Nanobody mutations against an ArsR family transcriptional regulator

The target is a bacterial ArsR family transcriptional regulator: MNDFSQQFHAISDEKRQQILAHLEEKPRCVNEIVDLFQLSQSAVSKHLSVLKNAGLVEGNRSGQNVIYSLNHETLRCCCREFFQKFQCCNKLFSGKRSETL

The starting nanobody, numbered sequentially along its chain, is: DVQLVESGGGLVQAGGSLRVSCAASGRILLLLGMGWFRQAPGKEREFVAAIQINQDKTYYADSVKGRFTISRDSAKNTVYLQMNSLKPEDTAVYYCAAMKSFNRKTYDRESAYDYWGQGTQVTVSS

Co-folded model of the target and the binder:
Amino acid sequence: MNDFSQQFHAISDEKRQQILAHLEEKPRCVNEIVDLFQLSQSAVSKHLSVLKNAGLVEGNRSGQNVIYSLNHETLRCCCREFFQKFQCCNKLFSGKRSETL
Amino acid sequence: DVQLVESGGGLVQAGGSLRVSCAASGRILLLLGMGWFRQAPGKEREFVAAIQINQDKTYYADSVKGRFTISRDSAKNTVYLQMNSLKPEDTAVYYCAAMKSFNRKTYDRESAYDYWGQGTQVTVSS
């Protein structure tokens, strides 16, 4: 992945960063995020749409609700592939392997 | 997980000003609210001020409204309580607290807060 503009746009907003952190903790539906953040449903749905279009979250249907979860691989790959192009950052990812999860 | 460390307490004369700070570290992206409580000797811990992080909205106890200002520096993950026009009645240990969910109906309740600092002493002499 060599064009990260969509991913960086998606994570540039503080609220979307916080949503990602809460989805890392556990998968959640829209109403749970509304309750946590005390934002409108339309604002939450818009944030989730931006995150989903960037591949950073996935929605899975569970009954009548869509359950959103963090796409850990997209987030990890975006960080690794972008920052390793810079000498100041590339040692942060040198030798990194997923087996040590 | 999340650690909160208060600083900036001390002794100040009545009418004076003091700023206390609360530095948050760890998984701070989980925090959607932060606040200040205080406990005077022999009294229950009481609400002072809160900030809803995701909207920068602030809330105050009536006893401090107009005198105290809560603010944050997101770059430093730090919340401040600027205390002006201090009175001897403001003497207390000031505790920083943080929460993973913000509720406009319960932000003034200790039970809404998931993380607590150790407190910093503020003493206002007459």
């Amino acid at each position: 992945m060599n064009d990260f503009s969509q991913q960086f746009h998606a994570i540039s907003d503080e609220k979307r960063q916080q949503i990602l952190a809460h989805l890392e903790e556990k998968p959640r539906c829209v109403n749970e995020i509304v309750d946590l953040f005390q934002l409108s449903q339309s604002a939450v749905s818009k944030h989730l749409s931006v995150l989903k279009n960037a591949g950073l979250v996935e929605g899975n249907r569970s009954g009548q609700n869509v359950i959103y979860s963090l796409n850990h691989e997209t987030l990890r790959c975006c960080c690794r592939e972008f920052f390793q192009k810079f000498q100041c950052c590339n040692k942060l990812f040198s030798g990194k392997r997923s087996e040590t999860l | 997980d999340v650690q909160l460390v208060e600083s900036g307490g001390g002794l100040v004369q009545a009418g004076g000003s003091l700023r206390v700070s609360c530095a948050a570290s760890g998984r701070i992206l989980l925090l959607l609210g932060m606040g200040w409580f205080r406990q005077a000797p022999g009294k229950e811990r009481e609400f002072v001020a809160a900030i809803q992080i995701n909207q920068d909205k602030t809330y105050y106890a009536d006893s401090v409204k107009g005198r105290f200002t809560i603010s944050r520096d997101s770059a430093k993950n730090t919340v401040y309580l600027q205390m002006n026009s201090l009175k001897p009645e403001d003497t207390a240990v000031y505790y920083c607290a943080a929460m993973k969910s913000f509720n406009r109906k319960t932000y003034d309740r200790e039970s809404a807060y998931d993380y607590w600092g150790q407190g910093t002493q503020v003493t206002v002499s007459s």

All structures and effects on binding described here come from computation, and none has been measured experimentally.

The first candidate combines L30R in CDR1 with I53F in CDR2, and its predicted effect is strongly negative, leaving the starting design as the incumbent. The nanobody's Leu30 lies against target Ala21, His22 and Glu25, with a backbone hydrogen bond to His22, while its Ile53 only grazes target Glu14 and Gln18. The mutant cannot be placed reliably on the target. A charged arginine may fit the leucine's site poorly, or the phenylalanine may be too bulky, but their effects are not separated.

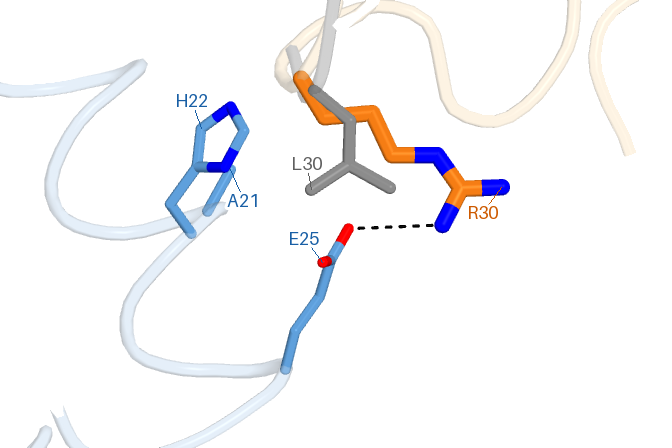
L30R is shown with the old side chain in gray, the new one in orange and target Ala21, His22 and Glu25 in blue. Throughout, dashed lines are the polar contacts of just the one model drawn; some don't hold up in repeat predictions, and the text doesn't count them.

I53V on its own is neutral in silico and is not retained. Valine, like isoleucine, makes only marginal contact with target Glu14 and Gln18, so the extra carbon of isoleucine apparently contributes little.

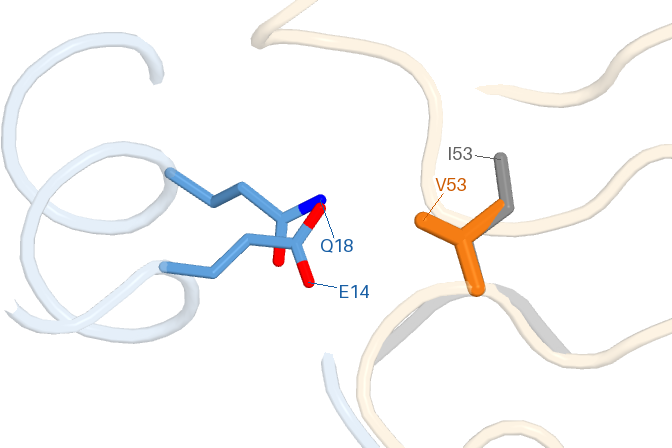
I53V is shown beside target Glu14 and Gln18.

D108N in CDR3 performs about as well as the incumbent in silico, and the starting design stays. Neither aspartate nor asparagine contacts the target steadily, which probably explains why removing this negative charge matters so little.

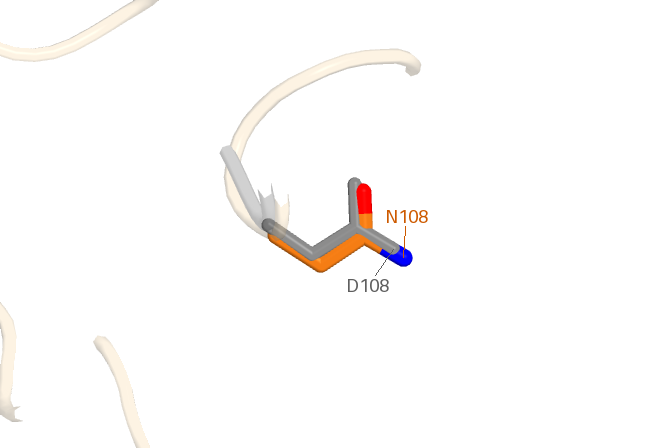
D108N is shown with no target residue near enough to draw.

The candidate carrying L29N and L32I, both in CDR1, underperforms the incumbent in silico. The nanobody's Leu32 rests against target Gln18, Leu36 and Phe37, whereas isoleucine keeps only Phe37. Its Leu29 skims target Gln17, Gln18, Ala21 and His22, and asparagine is similarly loose but misses His22. The hydrogen bond from nanobody Arg104 to the backbone of target Gln38 also disappears. Branching nearer the backbone may leave Ile32 less able to fill its site, although L29N could share the blame.

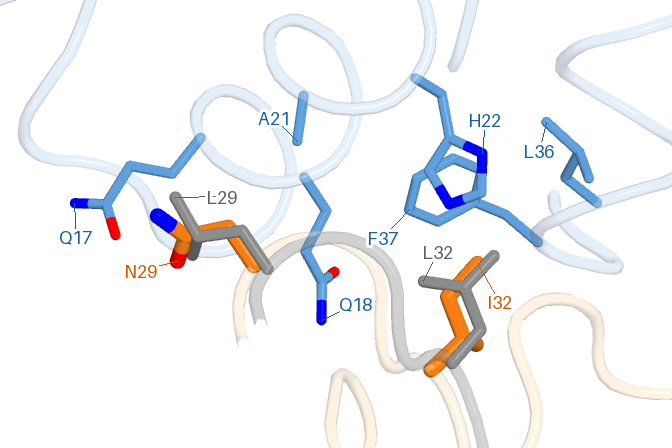
L32I and L29N are shown with target Gln17, Gln18, Ala21, His22, Leu36 and Phe37.

For M99G in CDR3, the predicted effect is positive, and this candidate becomes the incumbent. Neither methionine nor glycine has a persistent target contact, so direct interactions do not explain the gain. Removing the side chain may let the neighbouring loops settle more favorably, but that is conjecture.

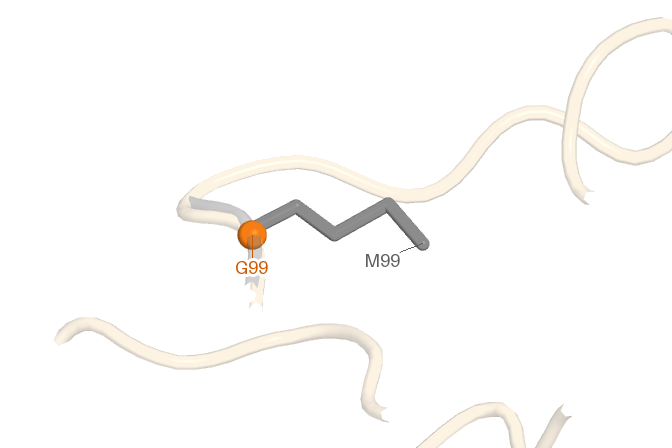
M99G is shown with no target residue within drawing range.

L31Q in CDR1 underperforms the new incumbent by a wide margin in silico. The nanobody's Leu31 hydrogen-bonds to target Gln18 through its backbone, and the mutant yields no dependable binding geometry. Glutamine has the same backbone groups, so the hydrophobic side chain may be needed to hold the loop in a shape that presents them.

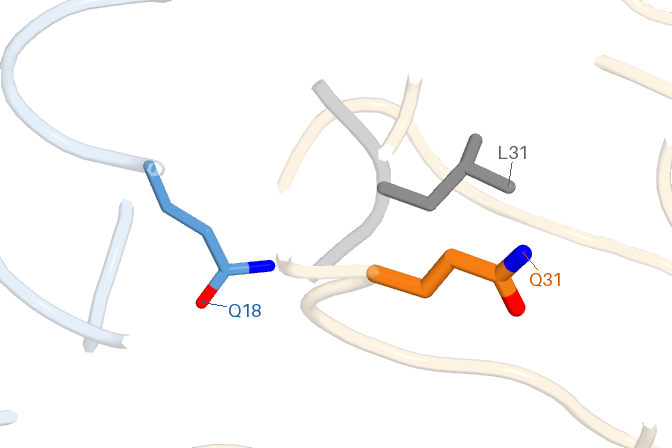
L31Q, overlaid on the earlier design's pose, is shown with target Gln18.

The predicted effect of L32F is strongly negative. In the incumbent, Leu32 touches target Gln18, His22, Leu36 and Phe37, and phenylalanine reaches the same residues. The differences arise elsewhere. Nanobody Ser101 loses its packing against target Leu36, and nanobody Phe102 loses its backbone-to-backbone hydrogen bond with that residue. The backbone of nanobody Asn54 also lets go of target Lys15. New backbone hydrogen bonds, from nanobody Leu29 to target Gln18 and from nanobody Phe102 to target Gln38, do not compensate. The larger ring plausibly fits only by shifting the surrounding interface.

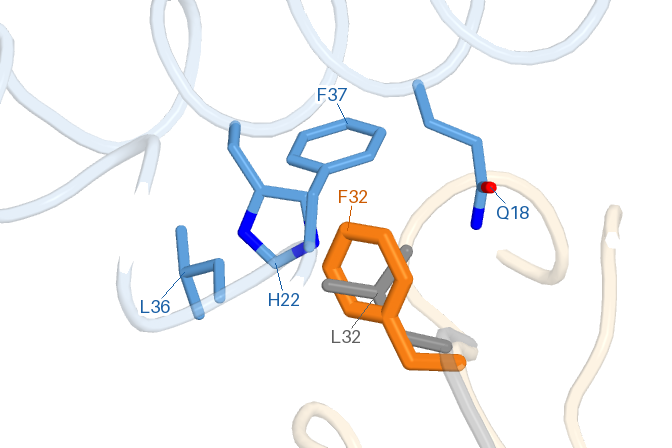
L32F is shown among target Gln18, His22, Leu36 and Phe37.

Pairing L32A with D108N gives a candidate that greatly underperforms in silico. Alanine retains contact with target Phe37 but falls short of Gln18, His22 and Leu36, while nanobody position 108 still has no stable contact. Because D108N alone is neutral in the starting design, the lost leucine packing is the likely cause.

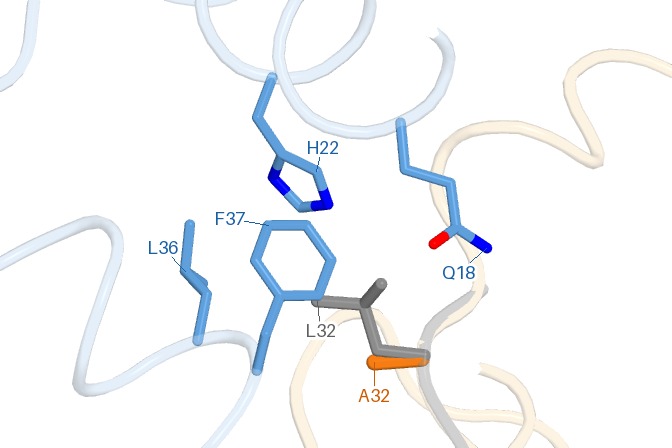
L32A is shown with target Gln18, His22, Leu36 and Phe37.

Together, L29I and F102W have a negative predicted effect. Where the nanobody's Leu29 makes only glancing contact, isoleucine settles against target Gln17, Gln18 and Ala21 and adds a backbone hydrogen bond to Gln18. In CDR3, Trp102 keeps the backbone bond with target Leu36 and adds packing against Gln38. However, the backbone bond from nanobody Asn54 to target Lys15 is lost. These contacts do not clearly explain the result or single out either mutation, and they show that added contact need not improve a design.

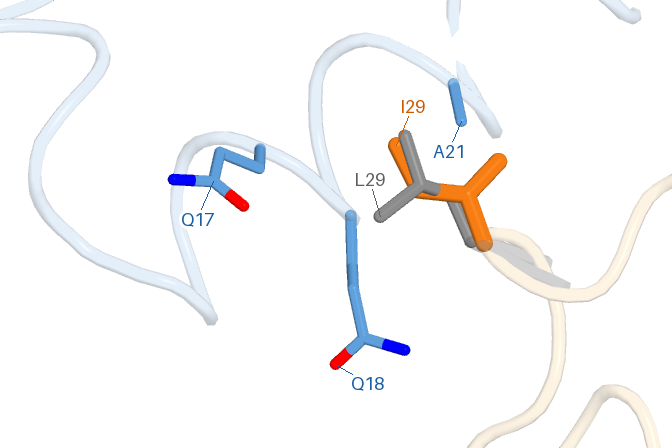
L29I is shown next to target Gln17, Gln18 and Ala21.

The CDR3 mutations F102R and R104Y jointly underperform the incumbent in silico. Both new side chains lean against target Gln38, but the backbone bond from nanobody Phe102 to target Leu36 is gone, as is the bond from nanobody Arg104 to the Gln38 backbone. Nanobody Asn54 again loses its bond to target Lys15. Packing against a polar loop residue may be a poor exchange for directional hydrogen bonds.

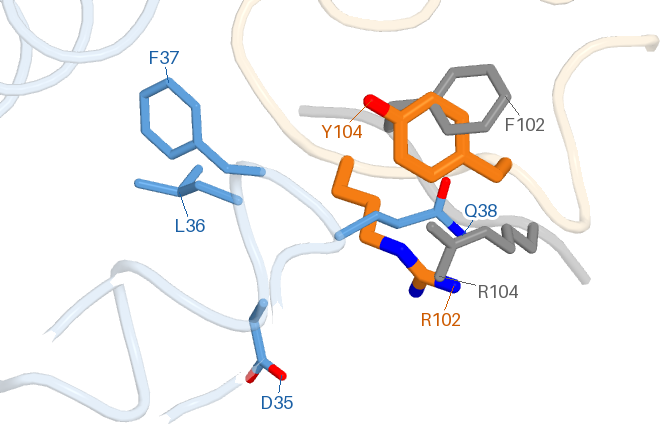
F102R and R104Y are shown with target Asp35, Leu36, Phe37 and Gln38.

With L32K, the predicted effect is large and negative. Leucine's contacts with target Gln18, His22, Leu36 and Phe37 give way to a complex too uncertain to interpret. Lysine would bring a charge against the hydrophobic Leu36 and Phe37, with no acidic partner among those contacts, and burying it is probably costly.

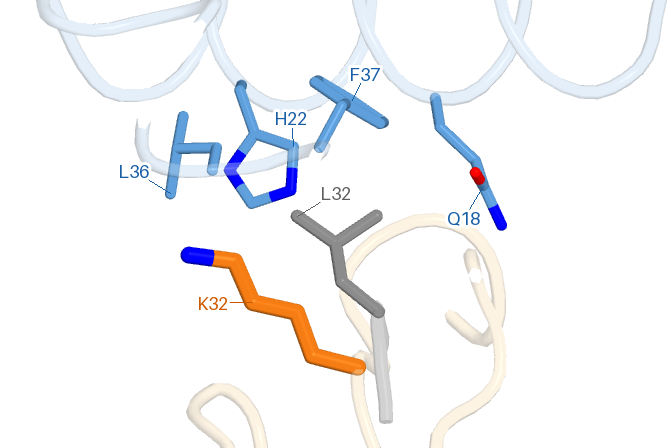
L32K is shown alongside target Gln18, His22, Leu36 and Phe37.

S101T in CDR3 underperforms in silico. Threonine sits against target Leu36 as serine does, but the adjacent nanobody Phe102 loses its backbone hydrogen bond with that residue. The added methyl group may nudge the loop out of the alignment that this bond requires.

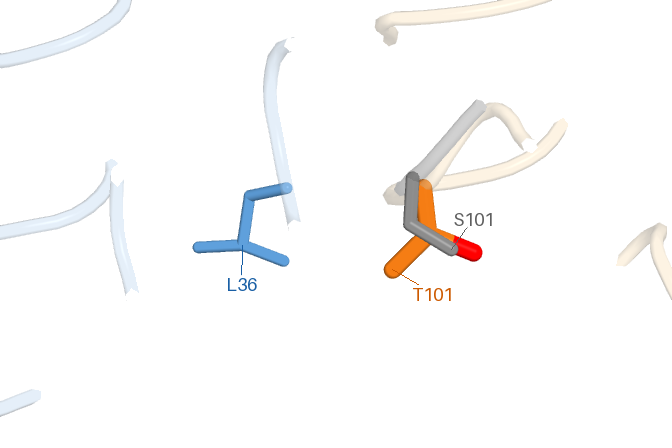
S101T is shown beside target Leu36.

Combining L30D with S101G has a strongly negative predicted effect. In the incumbent, Leu30 covers target Ala21, His22 and Glu25, and Ser101 meets target Leu36; for the mutant, no trustworthy arrangement emerges. Aspartate could be repelled by target Glu25, and glycine could loosen CDR3, so either mutation or both may be responsible.

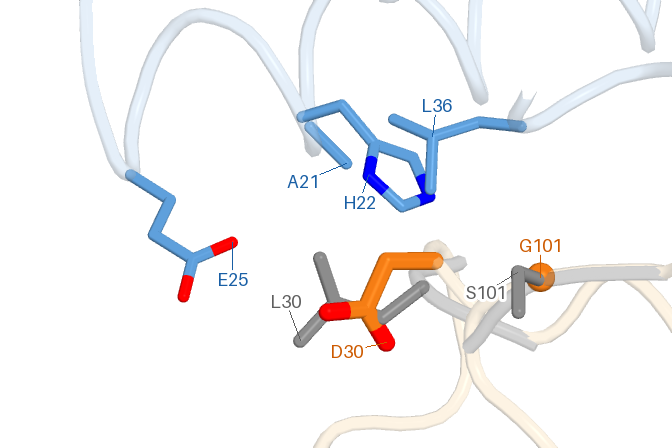
L30D and S101G are shown with target Ala21, His22, Glu25 and Leu36.

The candidate with I28T in CDR1 and I53V in CDR2 outperforms the incumbent in silico, and both mutations are carried forward alongside M99G. Nanobody position 28 has no lasting target contact before or after, and Val53 brushes target Glu14 and Gln18 much as isoleucine does. These contacts leave the gain unexplained. The neutral result for I53V alone hints at a role for the more polar Thr28, but that comparison lacks Gly99, and the mutations may act together.

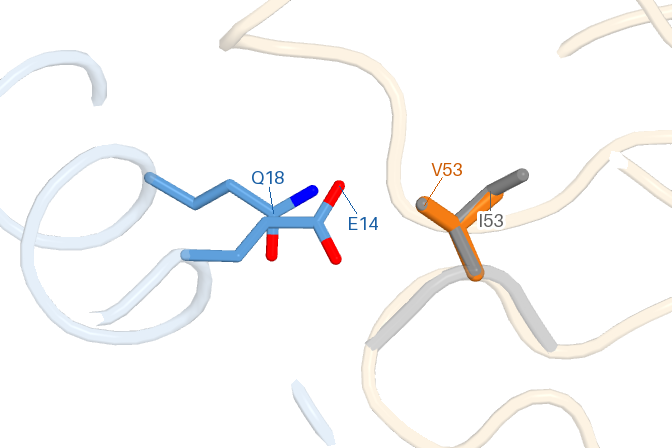
I53V is shown near target Glu14 and Gln18.

Against this incumbent, L30F with S101A underperforms severely in silico. The nanobody's Phe30 keeps the backbone hydrogen bond and packing with target His22 but gives up Ala21 and Glu25. Its neighbour Leu29, which rests against target Gln17 in the incumbent, loses that contact. Nanobody Ala101 still touches target Leu36. The pattern suggests that a flat ring follows this helix less well than leucine does, though loss of the serine hydroxyl may also contribute.

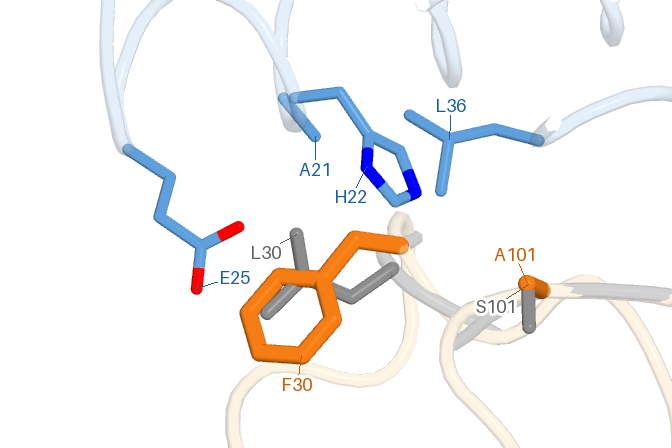
L30F and S101A are shown with target Ala21, His22, Glu25 and Leu36.

For S101W, the predicted effect is negative, and the incumbent stands. Tryptophan preserves the contact with target Leu36, and nanobody Gln55 gains a hydrogen bond to the backbone of target Gln38. The contacts do not account for the decline, although such a large side chain could strain the loop.

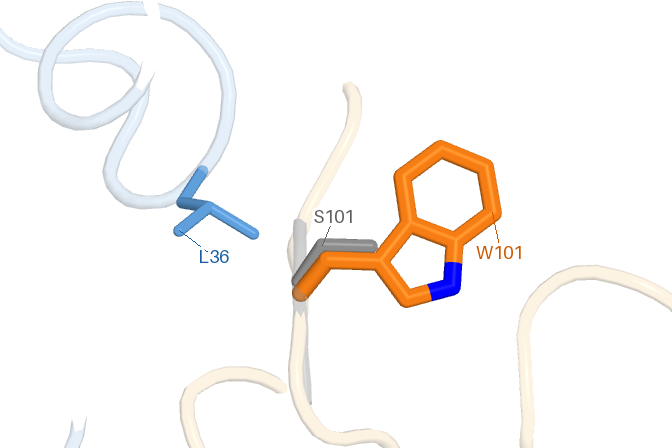
S101W is shown next to target Leu36.

The best design overall carries I28T, I53V and M99G. It far outperforms the starting nanobody in silico, and its interface is predicted with moderate confidence. Its sequence is: DVQLVESGGGLVQAGGSLRVSCAASGRTLLLLGMGWFRQAPGKEREFVAAIQVNQDKTYYADSVKGRFTISRDSAKNTVYLQMNSLKPEDTAVYYCAAGKSFNRKTYDRESAYDYWGQGTQVTVSS

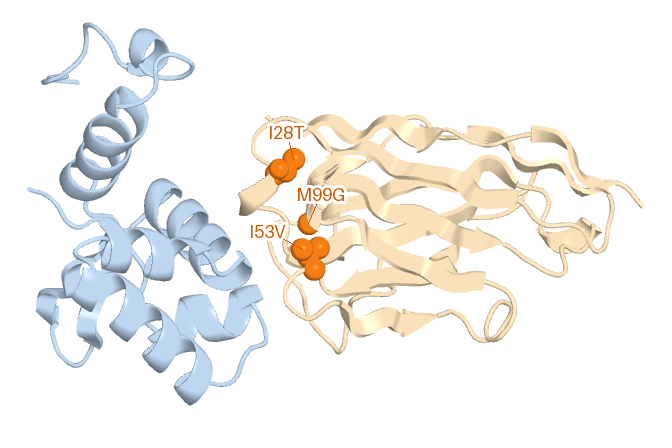
The whole final complex is shown with the target in pale blue, the nanobody in pale orange and the side chains that differ from the start as orange spheres.

Against this target, the predictions favor medium-sized aliphatic side chains in CDR1. The clearest case is nanobody Leu32, which spans target Gln18, His22, Leu36 and Phe37 and where aromatic, charged and, most likely, small replacements are very costly. Nanobody Leu31 is strongly preferred to glutamine. Leucine also appears to suit position 30, against target Ala21, His22 and Glu25, although every replacement there comes with a second mutation.

Around this core, the modelled interface uses hydrogen bonds to the target backbone: nanobody Phe102 to target Leu36, nanobody Gln52 and Asn54 to target Phe37, and nanobody Arg104 to target Gln38. A small serine is favored beside them at nanobody position 101. The nanobody's Arg27, Arg72 and Lys100 form salt bridges with target Glu24, Glu14 and Glu25, respectively, suggesting that positive charge suits these positions, though no mutation tests it. Overall, the predictions favor preserving these contacts, avoiding bulk or charge at positions 30 and 32 and larger residues at 101, and seeking gains through smaller side chains at positions such as 28, 53 and 99, which adjoin the contact residues but touch the target little or not at all.